# Minibinder design against a Dictyoglomus HEAT repeat domain-containing protein

Target sequence: MRNELVEVFVKYGKSIIPILIERLKEEDLEIKSSTIIALGRIGDKSVVPHIVEVLNNHEELAVVCAGALAKIGDKSALCQTSYNIRIKFYRTSFYARKDKKAS

Starting minibinder, 90 residues: MKEIKRRLRRILRRVERDYKKATLSKKARRRFERHYRRAERLLASENFTGQDLFDVAALIILTHRLVESPIYAQFMPPERARRYRAKLAQ

Folding the sequences together gives this model.
């Protein structure tokens, strides 16, 4: 199902990209995931800043964003993505430990 | 555009076929029918745009979720359902 829909977006062509980018901000997480996968498969490097922005603001989509960036092949964005994911993970873990002084 | 609409209709008919076999609550059936009718209206439009394409794709996801989730969620423990979904994603 999802792969078939992504193929339809890819077949439509690069003109769908502005619509997909706009929808990244307002859609359901499952729909957002499919949109990000489609952007990665289209492979236009112009979408990289938009995918990085989603990654930075939405922890739950970080893995999907990293996968799309890898498909596009932008190594510098992928390195930045890995760093941002690690920082957010460390901050969450640090606060959890600090709340438990008795441990 | 004709080929894109044909592919979307084929996917939508597959979801409808599964819907006819599914046992859904009254609320879920009404929601499915609403989404399904809206998707068909967009596909019938003479001025089918990229926005309409996205909207139909989103409606297909939403209708498929209604059919897939209630059937399997009723008969599968949450932990097993999570594992099954992970397998399908691979």
């Amino acid at each position: 199902m999802r792969n078939e829909l992504v193929e339809v977006f890819v077949k439509y062509g690069k003109s769908i990209i502005p619509i997909l980018i706009e929808r990244l901000k307002e859609e359901d997480l499952e729909i957002k995931s499919s949109t990000i996968i489609a952007l990665g498969r289209i492979g236009d490097k112009s979408v990289v800043p938009h995918i990085v922005e989603v990654l930075n603001n939405h922890e739950e989509l970080a893995v999907v964003c990293a996968g799309a960036l890898a498909k596009i092949g932008d190594k510098s964005a992928l390195c930045q993505t890995s760093y941002n994911i690690r920082i957010k993970f460390y901050r969450t873990s640090f606060y959890a430990r600090k709340d438990k002084k008795a441990s | 555009m004709k080929e894109i609409k044909r592919r979307l209709r084929r996917i939508l008919r597959r979801v409808e076929r599964d819907y006819k076999k599914a046992t859904l609550s009254k609320k879920a059936r009404r929601r499915f029918e609403r989404h399904y009718r809206r998707a068909e209206r967009l596909l019938a439009s003479e001025n089918f745009t990229g926005q309409d394409l996205f909207d139909v794709a989103a409606l297909i996801i939403l209708t498929h979720r209604l059919v897939e989730s209630p059937i399997y969620a009723q008969f599968m423990p949450p932990e097993r359902a999570r594992r099954y979904r992970a397998k399908l994603a691979q």

The site is mostly helical. The binder's helix 1 lies along the target's N-terminal stretch, from Met1 to Tyr12. Helix 3 covers a hydrophobic patch that includes target Leu5, Phe9, Leu20 and Ile31, bordered by the charged Arg23, Asp28 and Glu30.

All structures and binding outcomes here are predictions, with no experimental measurements behind them. Each trial is compared with the working design, the best one up to that point.

## The hydrophobic patch and its surroundings

Trial 1 makes the substitution Phe54→Glu in helix 3, and predicted binding is weaker. The phenylalanine lies against target Phe9, Ile19, Leu20, Arg23, Glu27 and Ile31. Glutamate keeps only Ile19 and Arg23, forming a salt bridge with the arginine while binder Asp55 loses its own. Exchanging one charge pair for another probably cannot make up for uncovering the patch.

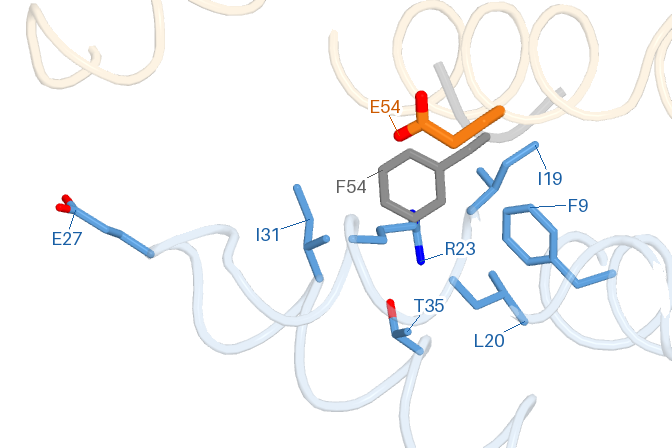
Phe54→Glu near target Phe9, Ile19, Leu20, Arg23 and Ile31, with the old side chain gray, the new one orange and target residues blue. These views use one predicted model apiece and draw its polar contacts as dashes; a bond that most other predictions lack is treated as absent in the text.

Trial 2, Gln74→Arg, leaves predicted binding about the same. The position lies farther along helix 3, where neither side chain makes lasting contact with the target. Gln74 stays.

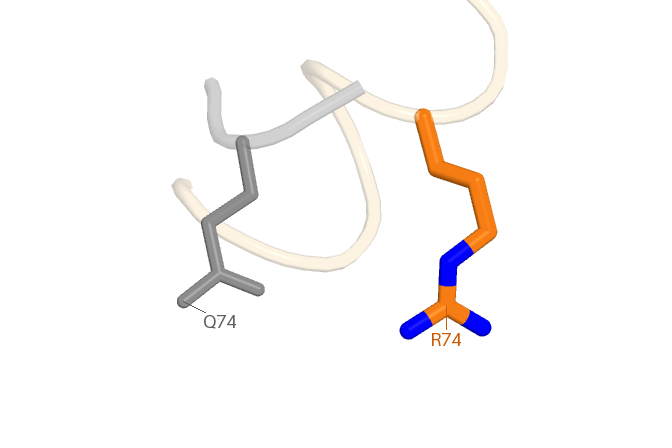
Gln74→Arg, with the old binder laid onto the new pose and no target residue near enough to draw.

Trial 3 combines Ile4→Lys, Arg14→Glu, Leu53→Ala and Ala58→Met, and is predicted to bind far worse. The variant cannot be placed reliably on the target, so only the old contacts offer clues. Binder Ile4 and Leu53 both touch target Tyr12, Ala58 meets target Ile31, and Arg14 pairs with target Glu4. Lost hydrophobic cover, crowding and charge repulsion could all contribute.

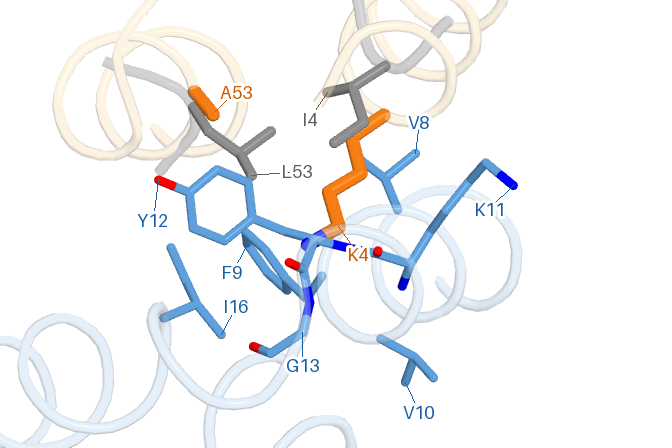
Leu53→Ala and Ile4→Lys near target Val8, Phe9, Lys11 and Tyr12, with the variant laid onto the earlier pose.

With Leu8→Phe, Ile11→Val, Phe54→Ile and Ala57→Gly in trial 4, predicted binding is far weaker. No dependable bound arrangement emerges. In the working design, Leu8 touches target Val8, Ile11 touches target Met1 and Glu4, and Phe54 and Ala57 share target Phe9. The smaller side chains may leave gaps, and glycine may loosen helix 3, but the effects cannot be separated.

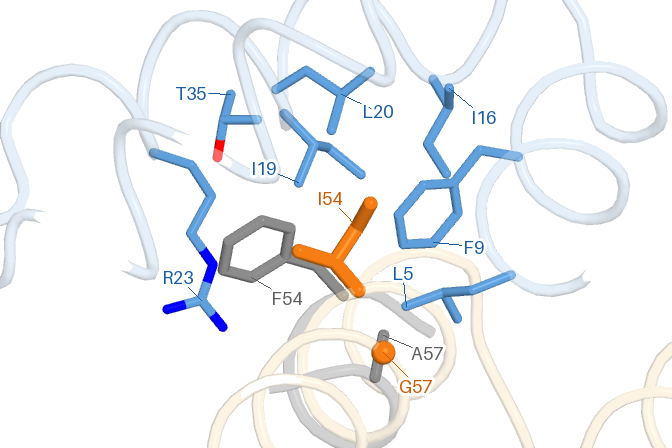
Phe54→Ile and Ala57→Gly near target Leu5, Phe9, Leu20 and Arg23.

## Helix 3, from target Arg23 to Leu5

Trial 5 introduces Gln51→Asp and is predicted to bind better. Near the start of helix 3, the glutamine only grazes target Ile19 and Arg23. Aspartate rests against Ile19 and forms a salt bridge with Arg23, while binder Phe54 gains contact with target Glu26. The likely advantage is that this acid reaches the arginine while both the Phe54 ring and the Asp55 bridge remain. Asp51 enters the working design.

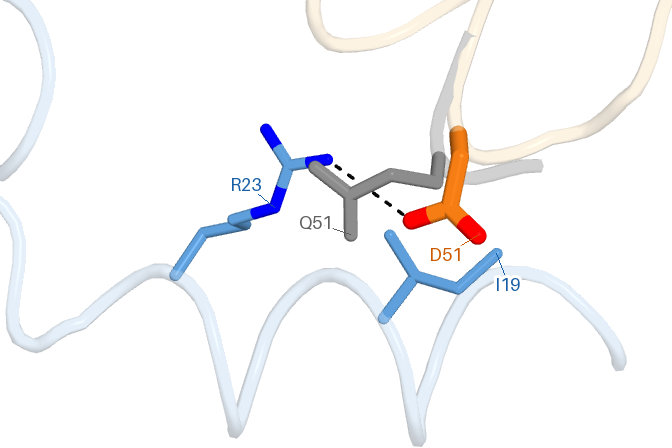
Gln51→Asp beside target Ile19 and Arg23.

Trial 6 brings Ile11→Leu, Leu53→Met, Phe54→Trp and Leu62→Ile, and predicted binding is much weaker. Leu11 additionally reaches target Leu5, and Met53 reaches target Ile16. Tryptophan, however, loses the phenylalanine's contacts with target Leu20 and Thr35, and binder positions 58 and 62 both come away from target Ile31. All the replacements are hydrophobic, which suggests that shape matters too: helix 3 may no longer sit flush.

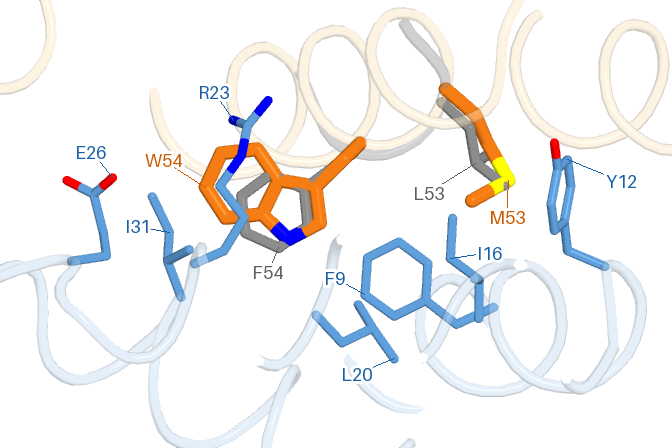
Phe54→Trp and Leu53→Met near target Phe9, Tyr12, Ile16, Leu20 and Ile31.

Trial 7 combines Tyr36→Lys, Ala57→Ile, Glu68→Met and Arg80→Glu, and predicted binding is stronger. Where Ala57 touches only target Phe9, isoleucine spans Leu5, Val8 and Phe9. Binder Ile11 also gains target Leu5, while Leu53 gives up target Val8. Positions 36, 68 and 80, in helices 2, 3 and 4, have no persistent target contact before or after. Better filling of hydrophobic space at 57 is thus a plausible explanation, although no variant tests it alone. All four substitutions carry forward.

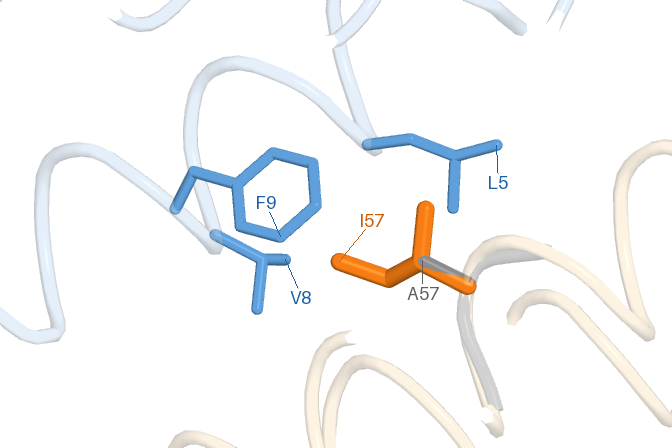
Ala57→Ile beside target Leu5, Val8 and Phe9.

In trial 8, Arg14→Tyr, Asp51→Thr, Ile57→Leu and His64→Met give a variant predicted to bind far worse. Its position on the target is uncertain. It lacks the charges that pair with target Glu4 and Arg23, branches differently at 57, and replaces the histidine beside target Met1. The missing salt bridges are reasonable suspects, but altered packing may matter as well.

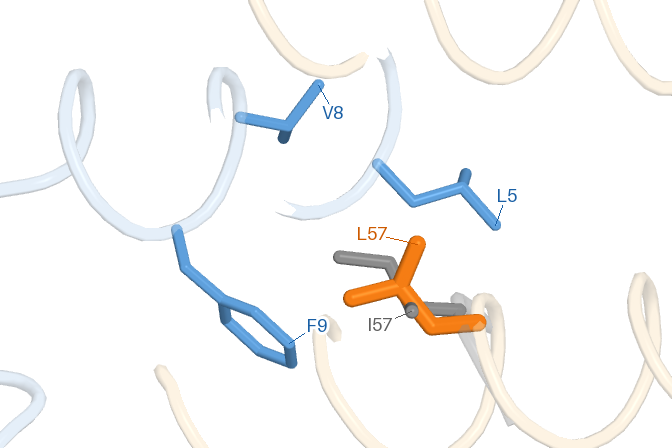
Ile57→Leu near target Leu5, Val8 and Phe9, with the variant laid onto the earlier pose.

## The rim of the patch

Trial 9 makes Met1→Ile, Phe54→Tyr, Ala58→Phe and Arg65→Lys, and is predicted to bind worse. The binder's first residue still touches target Tyr12, and Phe58 adds target Asp28 to its contact with Ile31. Meanwhile Tyr54 loses target Thr35, and Leu62 leaves target Ile31. Arg65 bridges both target Asp28 and Glu30, whereas lysine keeps only Asp28. Arginine's broad charged group may suit these neighbouring acids better, though the trial does not isolate it.

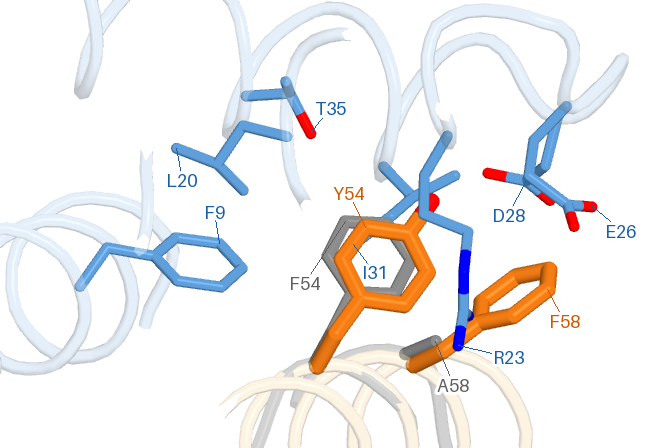
Phe54→Tyr and Ala58→Phe near target Phe9, Leu20, Asp28, Ile31 and Thr35.

Leu53→Phe, alone in trial 10, makes predicted binding far weaker. Leucine touches target Phe9 and Tyr12, and the ring extends this to Val8 and Ile16. Elsewhere, binder Arg7, Val15 and Asp51 lose their respective packing against target Lys11, Met1 and Ile19. The larger side chain seems to act as a wedge, gaining neighbours locally while disturbing the fit of both helices.

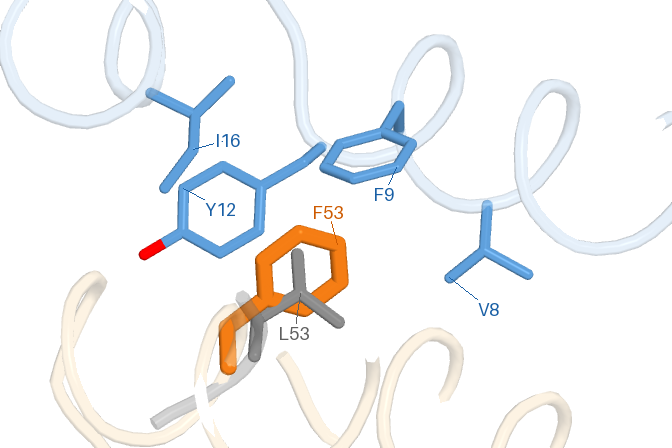
Leu53→Phe among target Val8, Phe9, Tyr12 and Ile16.

Trial 11, His64→Val, is predicted to bind worse. Both side chains touch target Met1 from helix 3, but binder Val15 loses that methionine while Leu53 regains target Val8. The short, branched valine may support the target's N-terminus less well, or suit the helix less; the contacts do not settle the cause.

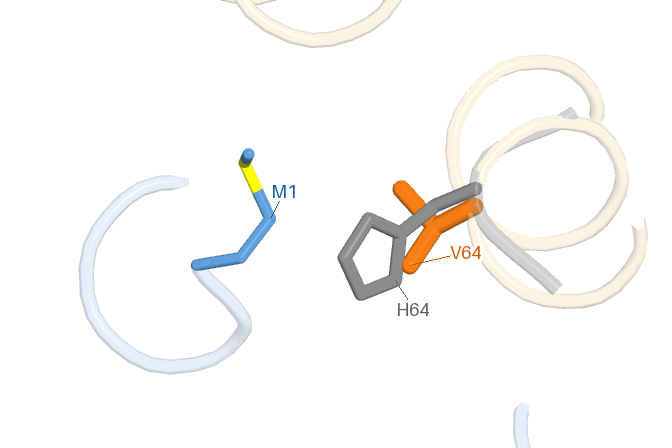
His64→Val beside target Met1.

With Asp51→Glu in trial 12, predicted binding is essentially unchanged. Glutamate preserves the contact with target Ile19 and the salt bridge to Arg23, suggesting that charge matters more here than exact length. The working design keeps Asp51.

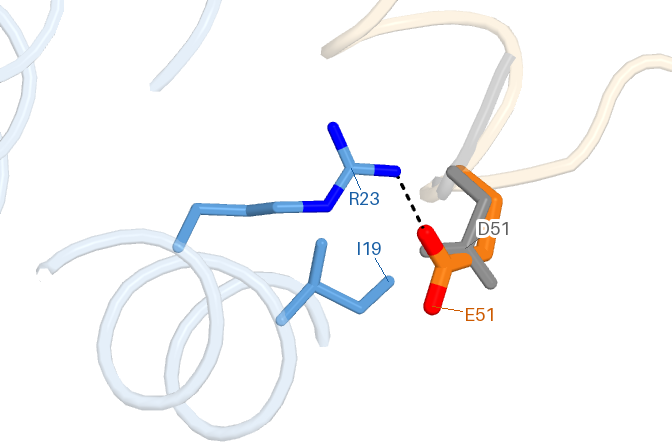
Asp51→Glu beside target Ile19 and Arg23.

## The face shared by helices 1 and 3

Trial 13 joins Glu3→Asp, Phe54→Met, Ile60→Trp and Leu62→Ala, and predicted binding is far weaker. The modelled complex is too uncertain to supply new contacts. Beforehand, Glu3, Ile60 and Leu62 touch target Lys11, Leu5 and Ile31, respectively. Tryptophan may crowd Leu5, alanine may fall short of Ile31, and a flexible methionine may cover the patch less well than a flat ring.

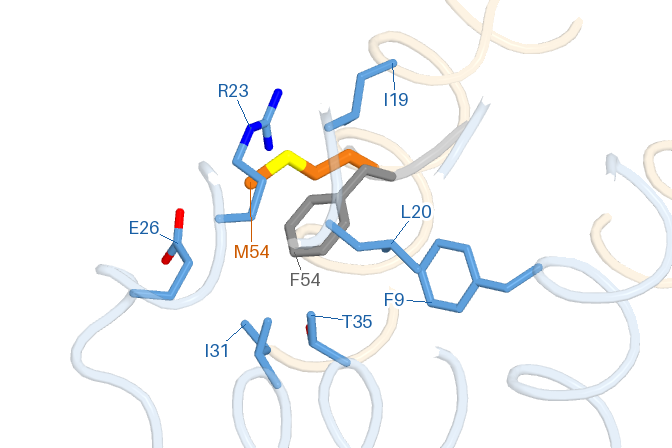
Phe54→Met near target Phe9, Leu20, Arg23 and Ile31, with the variant laid onto the earlier pose.

Trial 14, with Ile11→Val, Leu53→Phe, Phe54→Met and Arg65→Phe, is predicted to bind much worse. It too lacks a trustworthy placement. Leu53→Phe is already costly alone. The other substitutions shorten the side chain beside target Met1, Glu4 and Leu5, remove the central ring, and take away the charge that pairs with target Asp28 and Glu30, any of which could add to the loss.

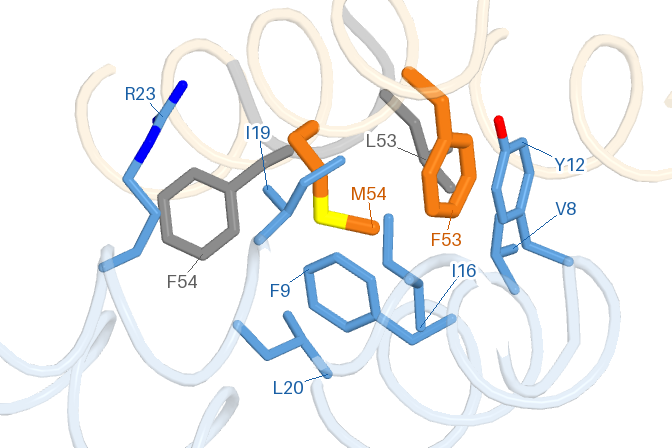
Phe54→Met and Leu53→Phe near target Phe9, Tyr12, Leu20 and Arg23, with the variant laid onto the earlier pose.

Trial 15 makes Glu3→Asp by itself, and predicted binding holds about level. Glutamate, early in helix 1, touches target Lys11, while the shorter aspartate has no stable partner on the target. This contact appears dispensable, which points toward the other substitutions as the cause of trial 13's result. Glu3 is retained.

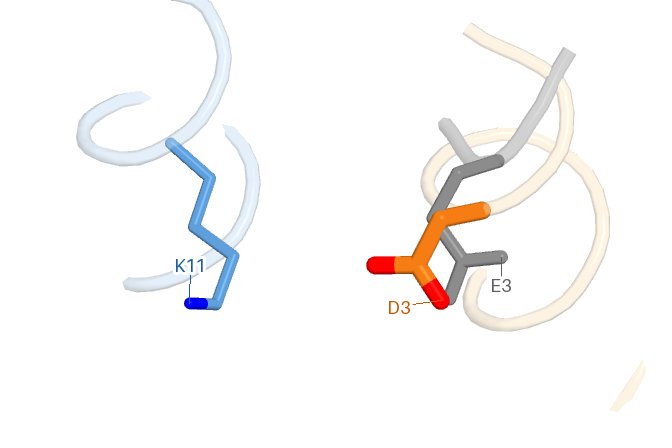
Glu3→Asp near target Lys11.

Trial 16 combines Leu8→Val, Asp51→Glu, Phe54→Tyr and His64→Ala, and predicted binding is weaker. The smaller residues at 8 and 64 still touch target Val8 and Met1, respectively. Tyr54 loses target Glu26 and Thr35, binder Ile4 loses target Lys11, and Leu53 gains target Val8. Unlike in trial 12, Glu51 has no bridge to target Arg23 and lies near the like-charged Glu22. A substitution that is neutral alone may therefore behave differently when its neighbours change.

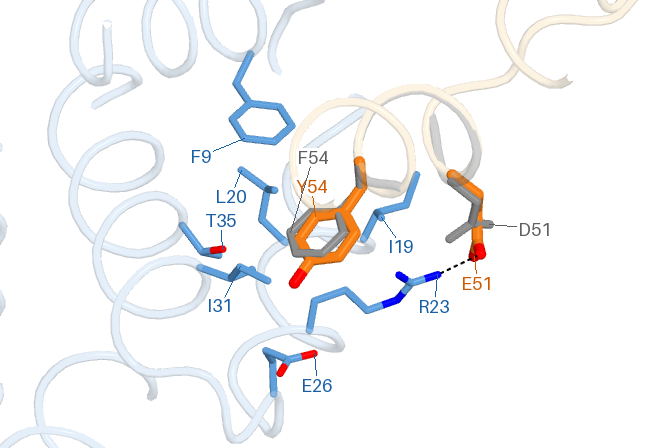
Phe54→Tyr and Asp51→Glu near target Phe9, Ile19, Arg23, Glu26 and Thr35.

## The whole interface

The best design overall comes from trial 7. It carries Tyr36→Lys, Gln51→Asp, Ala57→Ile, Glu68→Met and Arg80→Glu, has a confidently modelled interface, and is predicted to bind far better than the start.

Final sequence: MKEIKRRLRRILRRVERDYKKATLSKKARRRFERHKRRAERLLASENFTGDDLFDVIALIILTHRLVMSPIYAQFMPPEEARRYRAKLAQ

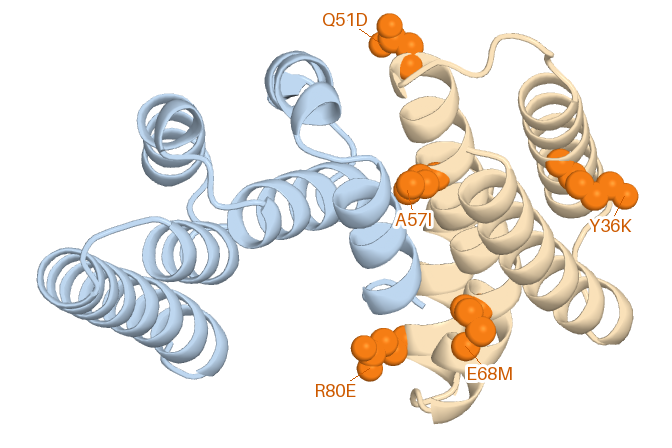
The final complex, with the target pale blue, the binder pale orange and side chains that differ from the start as orange spheres.

The predictions favor a closely fitted hydrophobic face on helix 3. Phenylalanine at 54 covers target Phe9, Leu20, Ile31 and Thr35, leucine at 53 sits by target Tyr12, and isoleucine at 57 probably helps by filling the space beside target Leu5 and Val8. Binder Ala58, Ile60, Ile61 and Leu62 extend this face, while Ile11, Val15 and His64 surround target Met1.

Around that core, they favor complementary charges. The clearest case is an acid at 51, aspartate or glutamate, joining Asp55 at target Arg23. Binder Arg14 pairs with target Glu4, and Arg65 with target Asp28 and Glu30; both look worth keeping, though neither is tested alone.

The predictions argue against glutamate at 54, a bulky phenylalanine at 53 and valine at 64. Every other replacement of Phe54 also accompanies weaker predicted binding, though always alongside further substitutions. Added bulk appears useful only where there is room for it without unseating the rest of the interface.